# Changing a nanobody against a FlgD Ig-like domain-containing protein

The target was a FlgD Ig-like domain-containing protein from a Gemmatimonadota bacterium.

Target sequence: MREDDPPKGFKLEQNYPNPFNPETRIPFTLDESLFEDGEPPAVSIRIFNILTQYVASPVALRVPGGDRLPVLQMEYPAPGRYEAYWDGRDRNGNLVASGIYLVQMTVGGKKDFIKMFVTK

Starting nanobody, numbered sequentially rather than by an antibody scheme: QVQLQESGGGLVQPGGSLRLSCAASGSIENIDIMGWYRQAPGKQREQVATITSTGVTFYADSVKGRFTISRDNAKNTVYLQMNSLKPEDTAVYYCNALQYIGGFFRPISWGQGTQVTVSS

Structure prediction before any mutation:
């Protein structure tokens, strides 16, 4: 019986384009259940290389007070579908090498992930 | 606790071929990404080729067209077919894998690797 598994309340969706060069959008959804206690959920999205070293966080798009800031403990105002943006650069401003990158979304101690493919 | 065992290295003439193998054993659940890396004396370890559990591959520019990565998911084994070998390919070759456990990718400890030497 699998329909009774507790839902996370959010989902990280496949980035587009994928593969990409150099930039991509990373969609995700926040369900109404994350807002039931009246406190906005805090979202973190982190990008790692395949050696699990932190590379960057994508920036928020169209979030009041948070637009174009890294999605790190960012409070979202309402349920819905959102996108984050990554320009393909690490924290030093350098374009990353071609390869596989891991994206981890964290909300309230729960996690979701996708793989992204950078091609040049 | 995942153990990786590399094999198939050796001494080969320029233009020759070798096939490397790496088998994963132990707690092998949820191994998703496997790959080959190499380290020449005095250099940093570099990615050579990677492959996902669904067969998506990536190669370093220096080996494209000469090396082919493949995997056998039933055996949790990854292979590297190396053709048209050059002296610059001389290195210790390591495999690596990523497990997805607990909402995060976990790298596996590096093994001893297998020496590939290309010389006349």
């Amino acid at each position: 019986m699998r329909e009774d598994d507790p839902p996370k309340g959010f989902k990280l969706e496949q980035n587009y384009p994928n593969p990409f060069n150099p930039e991509t959008r990373i969609p995700f959804t926040l369900d109404e259940s994350l807002f039931e206690d009246g406190e906005p959920p805090a979202v973190s999205i982190r990008i790692f290389n395949i050696l699990t070293q932190y590379v960057a966080s994508p920036v928020a798009l169209r979030v009041p007070g948070g637009d174009r800031l890294p999605v790190l403990q960012m409070e979202y105002p309402a349920p819905g579908r959102y996108e984050a943006y990554w320009d393909g650069r690490d924290r030093n401003g350098n374009l990353v090498a071609s390869g596989i990158y891991l994206v981890q979304m964290t909300v309230g101690g729960k996690k979701d992930f996708i793989k992204m493919f950078v091609t040049k | 606790q995942v153990q990786l065992q590399e094999s198939g290295g050796g001494l080969v003439q320029p233009g020759g071929s070798l096939r490397l193998s790496c088998a994963a054993s132990g707690s092998i659940e949820n191994i998703d990404i496997m790959g080959w890396y190499r380290q020449a004396p005095g250099k940093q370890r570099e990615q050579v080729a990677t492959i996902t559990s669904t067969g998506v591959t990536f190669y370093a520019d220096s080996v494209k067209g000469r090396f082919t990565i493949s995997r056998d998911n039933a055996k949790n084994t990854v292979y590297l077919q190396m053709n048209s070998l050059k002296p610059e390919d001389t290195a210790v070759y390591y495999c690596n894998a990523l497990q997805y456990i607990g909402g995060f990718f976990r790298p596996i400890s590096w093994g001893q690797g297998t020496q590939v030497t290309v010389s006349s």

Nothing was assayed; every structure and every effect on binding was predicted by a model.

## Step 1: Leucine in place of Phe58

The binder's Phe58, in CDR2, lay against the target's Gly99, Ile100 and Phe117. Versus the baseline (the best design so far, here the starting one), the leucine variant was predicted to bind worse. It could not be placed reliably on the target, so no contacts explained the loss.

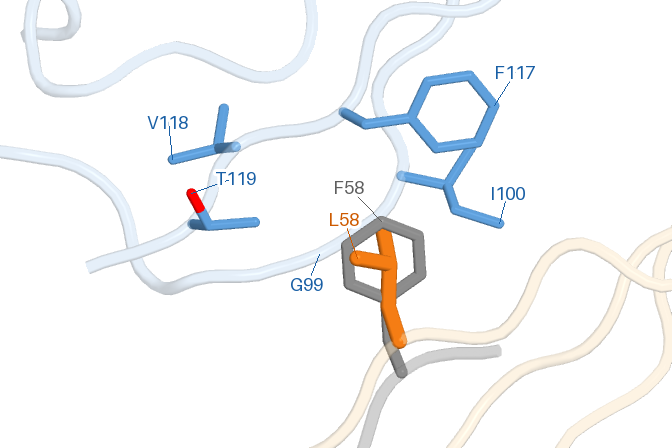
Leucine in place of Phe58 near target Gly99, Ile100 and Phe117, with the old side chain gray, the new one orange and target residues blue. In every panel, a dashed line is a polar contact in that particular model; the description keeps to bonds found in a majority of the models.

## Step 2: Histidine in place of Phe104

The binder's Phe104, in CDR3, only grazed the target's Gln104. In the histidine variant, the predicted hold on the target was essentially unchanged. The new ring reached target Lys111 and Phe113, while CDR2 traded some contact with target Phe117 for Ile100 and Ser98. Gains and losses may have cancelled, and the baseline stayed.

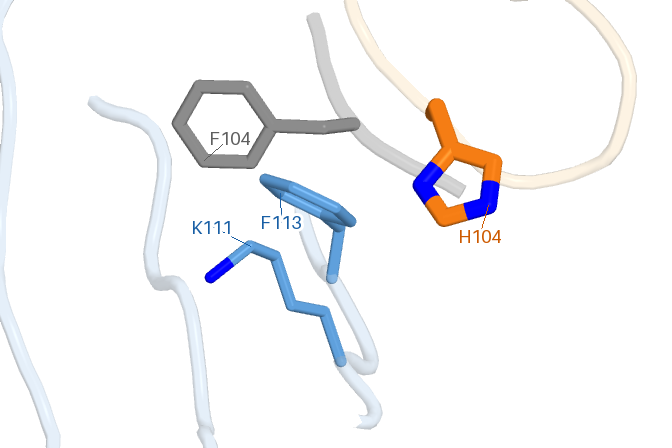
Histidine in place of Phe104 by target Lys111 and Phe113, with the old binder laid onto the new pose.

## Step 3: Alanine in place of Thr50, glutamine in place of Phe104

The binder's Thr50, in CDR2, brushed the target's Ile50 and Ile100, and its Phe104 brushed target Gln104. With both changes engineered in, the binder became a looser predicted partner. No dependable pose emerged, and neither change could be blamed individually.

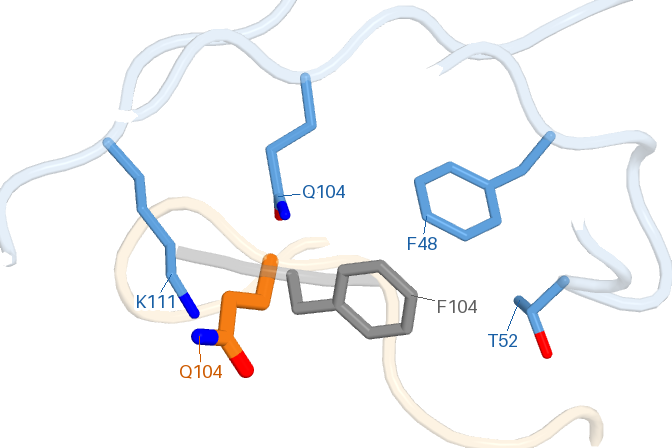
Glutamine in place of Phe104, laid onto the earlier pose near target Phe48, Gln104 and Lys111.

## Step 4: Isoleucine in place of Phe58

This step returned to the binder's ring over target Gly99, Ile100 and Phe117. With isoleucine there, predicted binding was stronger than for the baseline, and the change was kept.

Ile58 met target Ser98, Gly99 and Phe117. The binder's Thr50 settled against target Ile100, and its framework residues Gln47 and Lys64 hydrogen-bonded to the backbone of target Ser98 and Lys120, respectively. A compact side chain branching close to the backbone probably let this side of the nanobody sit closer.

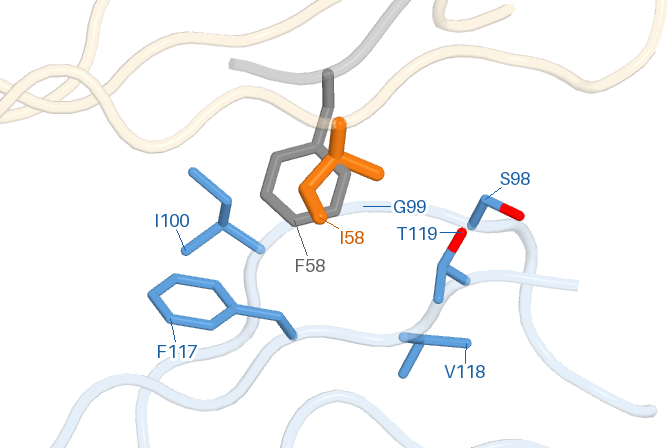
Isoleucine in place of Phe58 beside target Ser98, Gly99 and Phe117.

## Step 5: Tyrosine in place of Phe105

The binder's Phe105, in CDR3, rested on the target's Leu102 and Phe113. As a result of the change to tyrosine, predicted affinity rose, and Tyr105 joined the baseline. The ring kept the same hydrophobic partners, so the contacts did not reveal what the hydroxyl added.

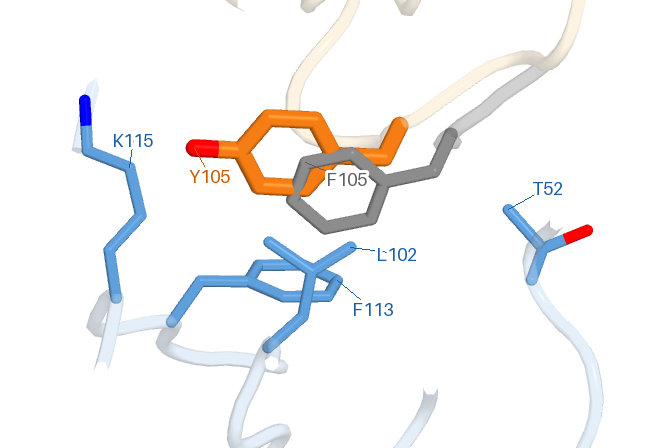
Tyrosine in place of Phe105 near target Leu102 and Phe113.

## Step 6: Phenylalanine in place of Leu98, histidine in place of Tyr105

In CDR3, the binder's Leu98 touched target Ile50, while its Tyr105 covered target Leu102 and Phe113. What the pair did was sharply reduce predicted binding. The model found no convincing arrangement for the complex. Crowding at 98 or a more polar ring at 105 could have been responsible.

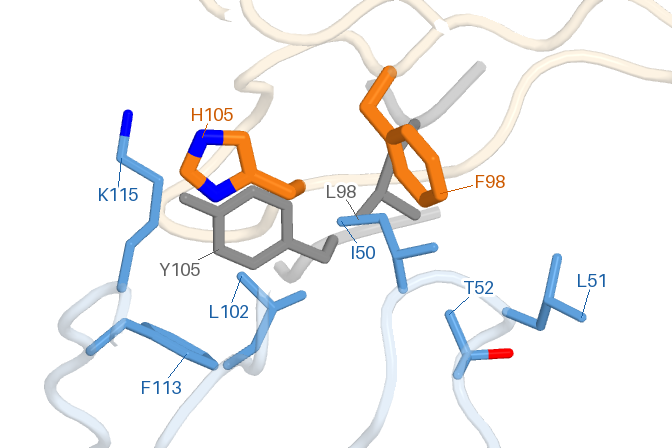
Phenylalanine in place of Leu98 and histidine in place of Tyr105, near target Ile50, Leu102 and Phe113.

## Step 7: Aspartate in place of Phe104

By now the binder's Phe104 leaned on the target's Lys111. Versus the baseline, the aspartate variant was predicted to bind better, and it became the new baseline. Asp104 formed a salt bridge with that lysine and also touched target Phe113. A negative carboxylate likely suited the positive amine better than a neutral ring had.

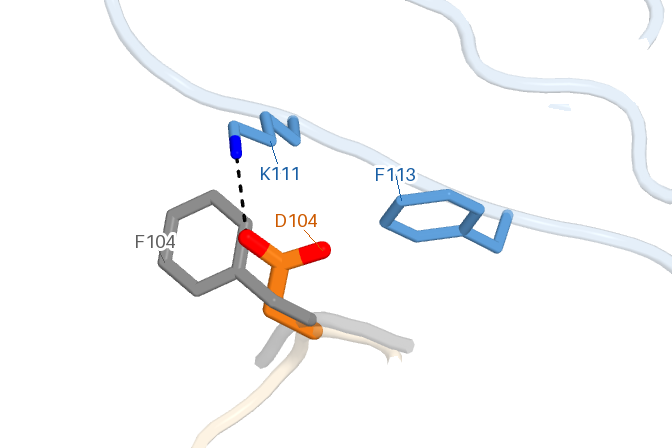
Aspartate in place of Phe104 beside target Lys111 and Phe113.

## Step 8: Leucine in place of Ile58

The binder's Ile58 sat against target Ser98, Gly99 and Phe117. In the leucine variant, the modelled hold was weaker.

Leu58 touched target Gly99, Ile100 and Phe117, as phenylalanine once had. Binder Thr50 lost target Ile100, and binder Lys64 lost its hydrogen bond to target Lys120. Because leucine and isoleucine are isomers, shape rather than size seemed to matter here.

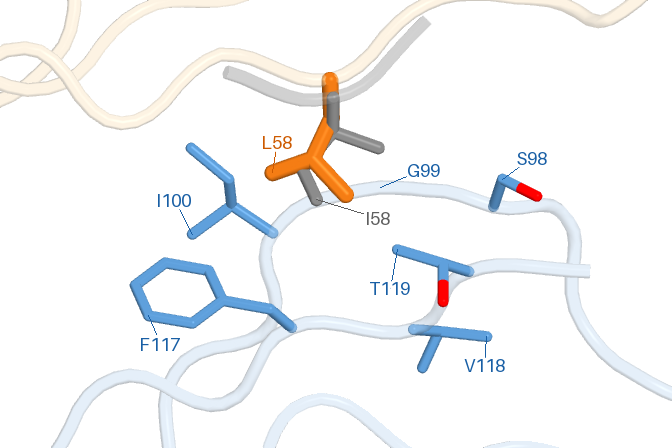
Leucine in place of Ile58 near target Gly99, Ile100 and Phe117.

## Step 9: Aspartate in place of Tyr59

The binder's Tyr59, in CDR2, only skimmed the target's Ser98. With aspartate engineered in, the binder remained an about equally tight predicted partner, and the change was not kept. Asp59 was just as peripheral. Elsewhere, new contacts with target Ile50, Thr52 and Leu102 apparently offset losses at Leu51 and Lys120.

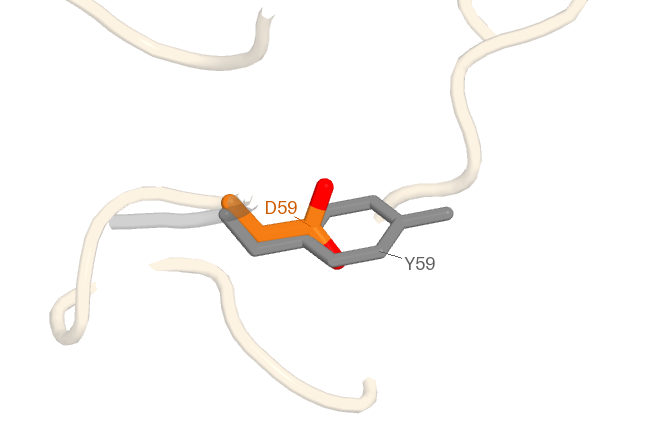
Aspartate in place of Tyr59, with no target residue close enough to draw.

## Step 10: Arginine in place of Thr50

The binder's Thr50 nestled against the target's Ile100. With arginine there, predicted binding was far weaker than for the baseline.

The binder took a different pose, with Arg50 touching target Pro70 and Leu72 and hydrogen-bonding to their backbone. A long, charged side chain probably could not fit the original hydrophobic spot, and its new bonds did not compensate.

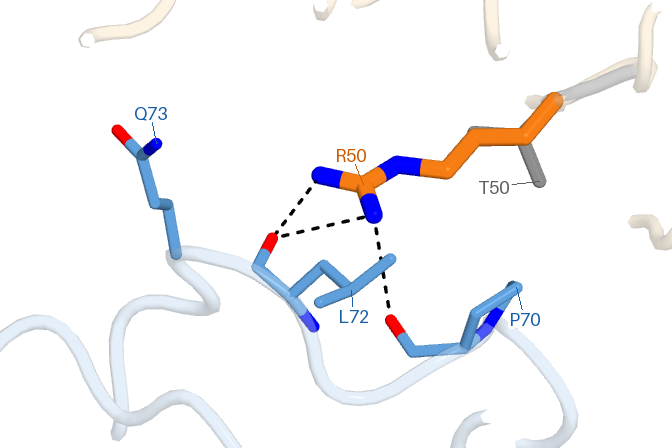
Arginine in place of Thr50 by target Pro70 and Leu72, with the old binder laid onto the new pose.

## Step 11: Tryptophan in place of Asp104

The binder's Asp104 paired with target Lys111 and touched Phe113. As a result of the change to tryptophan, much predicted affinity was lost.

Trp104 spread across target Phe48, Leu102, Gln104 and Phe113, but the salt bridge was gone, and binder Asp32 and Thr52 no longer pressed on target Lys115. The extra hydrophobic contact apparently could not repay the losses at those lysines.

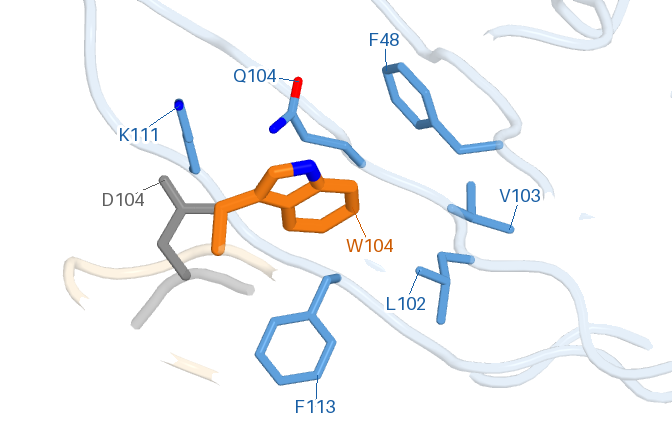
Tryptophan in place of Asp104 among target Phe48, Leu102, Gln104, Lys111 and Phe113.

## Step 12: Tyrosine in place of Thr52

The binder's Thr52, in CDR2, contacted the target's Lys115 and Phe117. What tyrosine did was greatly reduce predicted binding. No trustworthy pose was found, though a large ring may simply have lacked room where threonine fitted.

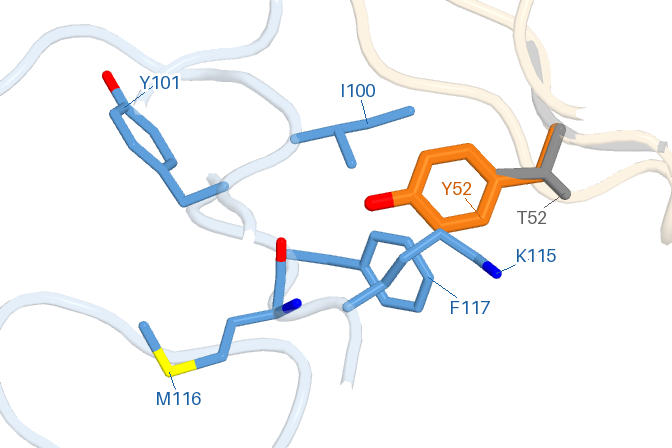
Tyrosine in place of Thr52, laid onto the earlier pose near target Lys115 and Phe117.

## Step 13: Alanine in place of Asp104, tryptophan in place of Tyr105

The binder's Asp104 bridged to target Lys111, and its Tyr105 lay on target Leu102 and Phe113. Versus the baseline, the double variant was predicted to bind far worse.

Ala104 lost the salt bridge and hardly reached target Phe113. Trp105 kept tyrosine's partners and added target Lys115, while binder Asp32 and Thr52 lost their packing against that lysine and binder Tyr100 left target Phe113. The missing charge, the larger ring or both may have been the cause.

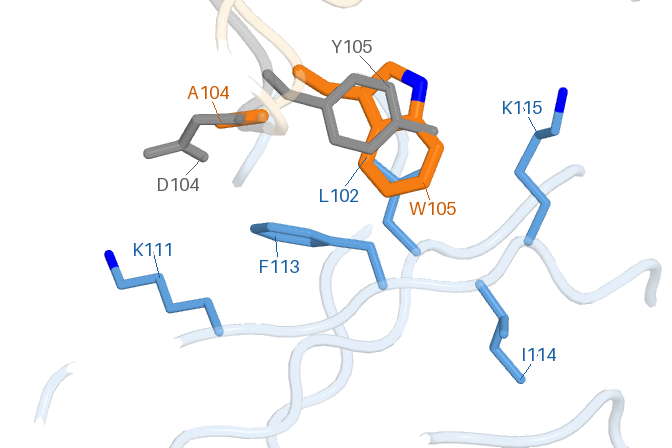
Alanine in place of Asp104 and tryptophan in place of Tyr105, near target Lys111, Phe113 and Lys115.

## Step 14: Glutamate in place of Tyr100

The binder's Tyr100, in CDR3, leaned against the target's Phe113. In the glutamate variant, the predicted hold was weaker. Glu100 made no lasting contact with the target, suggesting that a carboxylate was a poor substitute for a ring beside this aromatic residue.

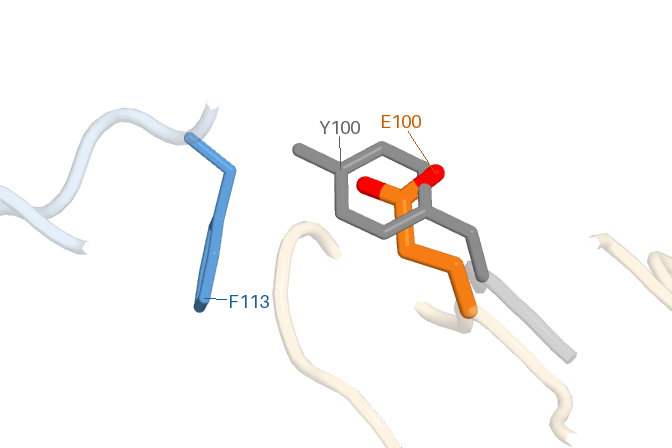
Glutamate in place of Tyr100, shown with target Phe113.

## Step 15: Tyrosine in place of Asp32, isoleucine in place of Thr52

The binder's Asp32, in CDR1, formed a salt bridge with target Lys115, and its Thr52 touched target Lys115 and Phe117. With both changes engineered in, the binder became a much looser predicted partner. Its position on the target was uncertain. Removing the charge partner of target Lys115 was a plausible cause, but the isoleucine could also have contributed.

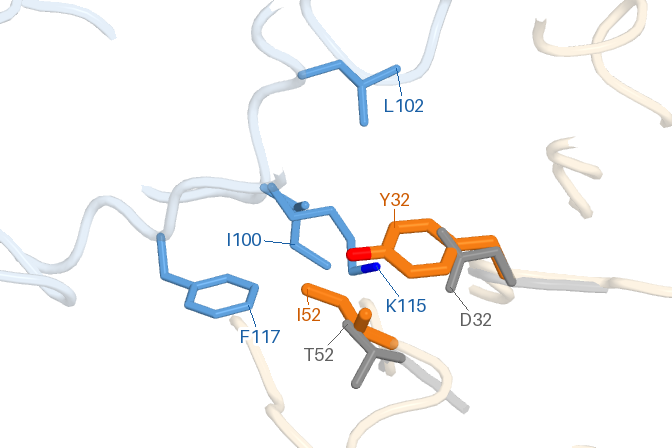
Tyrosine in place of Asp32 and isoleucine in place of Thr52, laid onto the earlier pose near target Lys115 and Phe117.

## Step 16: Valine in place of Tyr105

The binder's Tyr105 covered the target's Leu102 and Phe113. With valine there, predicted binding was far weaker than for the baseline. Val105 still touched both, while binder Leu98 gained target Leu102 and binder Thr52 lost target Lys115. A short side chain probably covered this patch less fully than a ring.

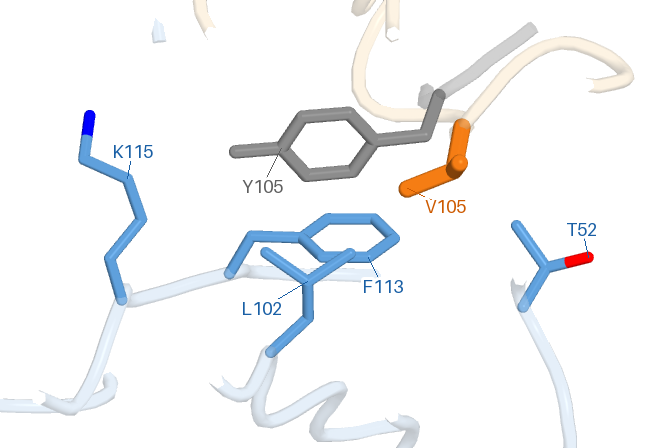
Valine in place of Tyr105 near target Leu102 and Phe113.

## Step 17: Serine in place of Gly103

The binder's Gly103, in CDR3, scarcely reached the target's Phe113. As a result of the change to serine, predicted affinity was neither gained nor lost, and glycine stayed. Ser103 was equally marginal, so the loop seemed to tolerate a small side chain here.

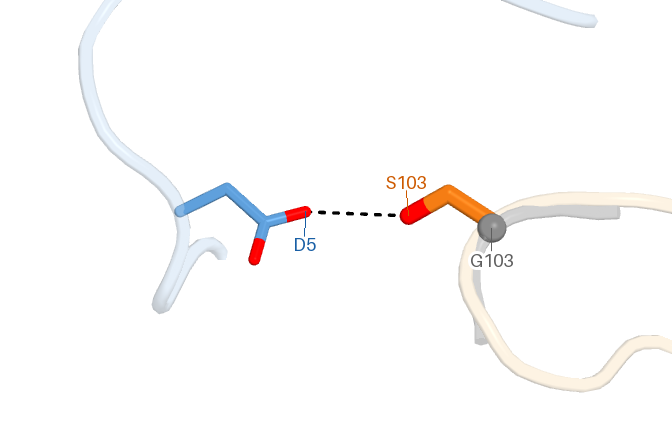
Serine in place of Gly103, shown with target Asp5.

## Step 18: Phenylalanine in place of Tyr100, glycine in place of Arg106

The binder's Tyr100 rested on target Phe113, while its Arg106, also in CDR3, grazed target Thr52. What this pair did was boost predicted binding, and both changes were carried forward.

Phe100 kept the aromatic contact, and Gly106 remained on the fringe. The contacts did not explain the gain, and neither change could be credited alone.

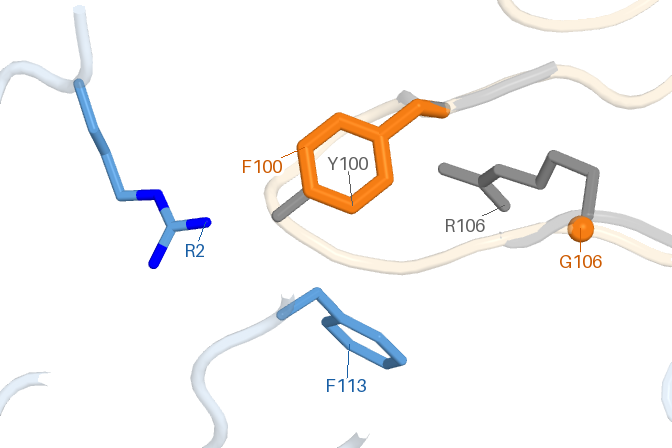
Phenylalanine in place of Tyr100 and glycine in place of Arg106, shown with target Arg2 and Phe113.

## Step 19: Arginine in place of Ile101

The binder's Ile101, in CDR3, had no consistent contact with the target. Versus the baseline, the arginine variant was predicted to bind about equally well, and it was not kept. Arg101 also stayed clear of the target, which probably explained why its charge mattered little.

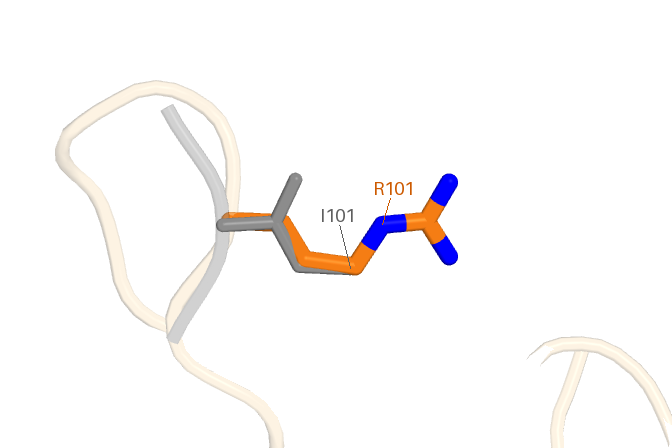
Arginine in place of Ile101, with no target residue close enough to draw.

## The final design

The best design came from step 18 and carried Ile58, Phe100, Asp104, Tyr105 and Gly106. It was predicted to bind far better than the starting nanobody, with a confidently modelled interface.

Final sequence: QVQLQESGGGLVQPGGSLRLSCAASGSIENIDIMGWYRQAPGKQREQVATITSTGVTIYADSVKGRFTISRDNAKNTVYLQMNSLKPEDTAVYYCNALQFIGGDYGPISWGQGTQVTVSS

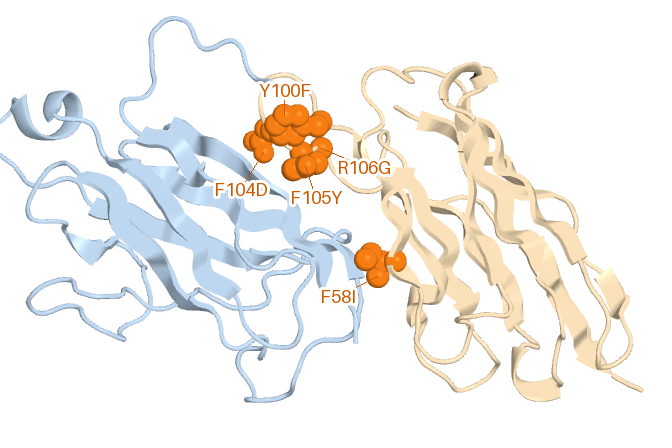
The whole final complex, with the target pale blue, the binder pale orange and side chains that differ from the start as orange spheres.

## What this target wants from a binder

The predictions favored hydrophobic cover over the target's strands, with acidic partners for the lysines there. Around target Leu102 and Phe113, that meant aromatic rings at binder positions 100 and 105, with tyrosine the best tried at 105. Binder Asp104 paired with target Lys111, and binder Asp32 with target Lys115.

Around target Gly99, Ile100 and Phe117, the predictions favored compact, branched side chains: the binder's Ile33, Thr50, Thr52, Val56 and Ile58. Binder Tyr37, Leu98, Ile108 and Trp110 covered the target's loop at Ile50 and Leu51, and binder Gln47 and Lys64 bonded to its backbone, although none of these framework or CDR3 residues was changed alone.

On the binder, the predictions argued against arginine at 50, tyrosine at 52, leucine at 58, glutamate at 100, tryptophan at 104 and valine at 105, while positions 59, 101 and 103 tolerated the changes tried. Overall, they favored matching shape and charge over adding bulk.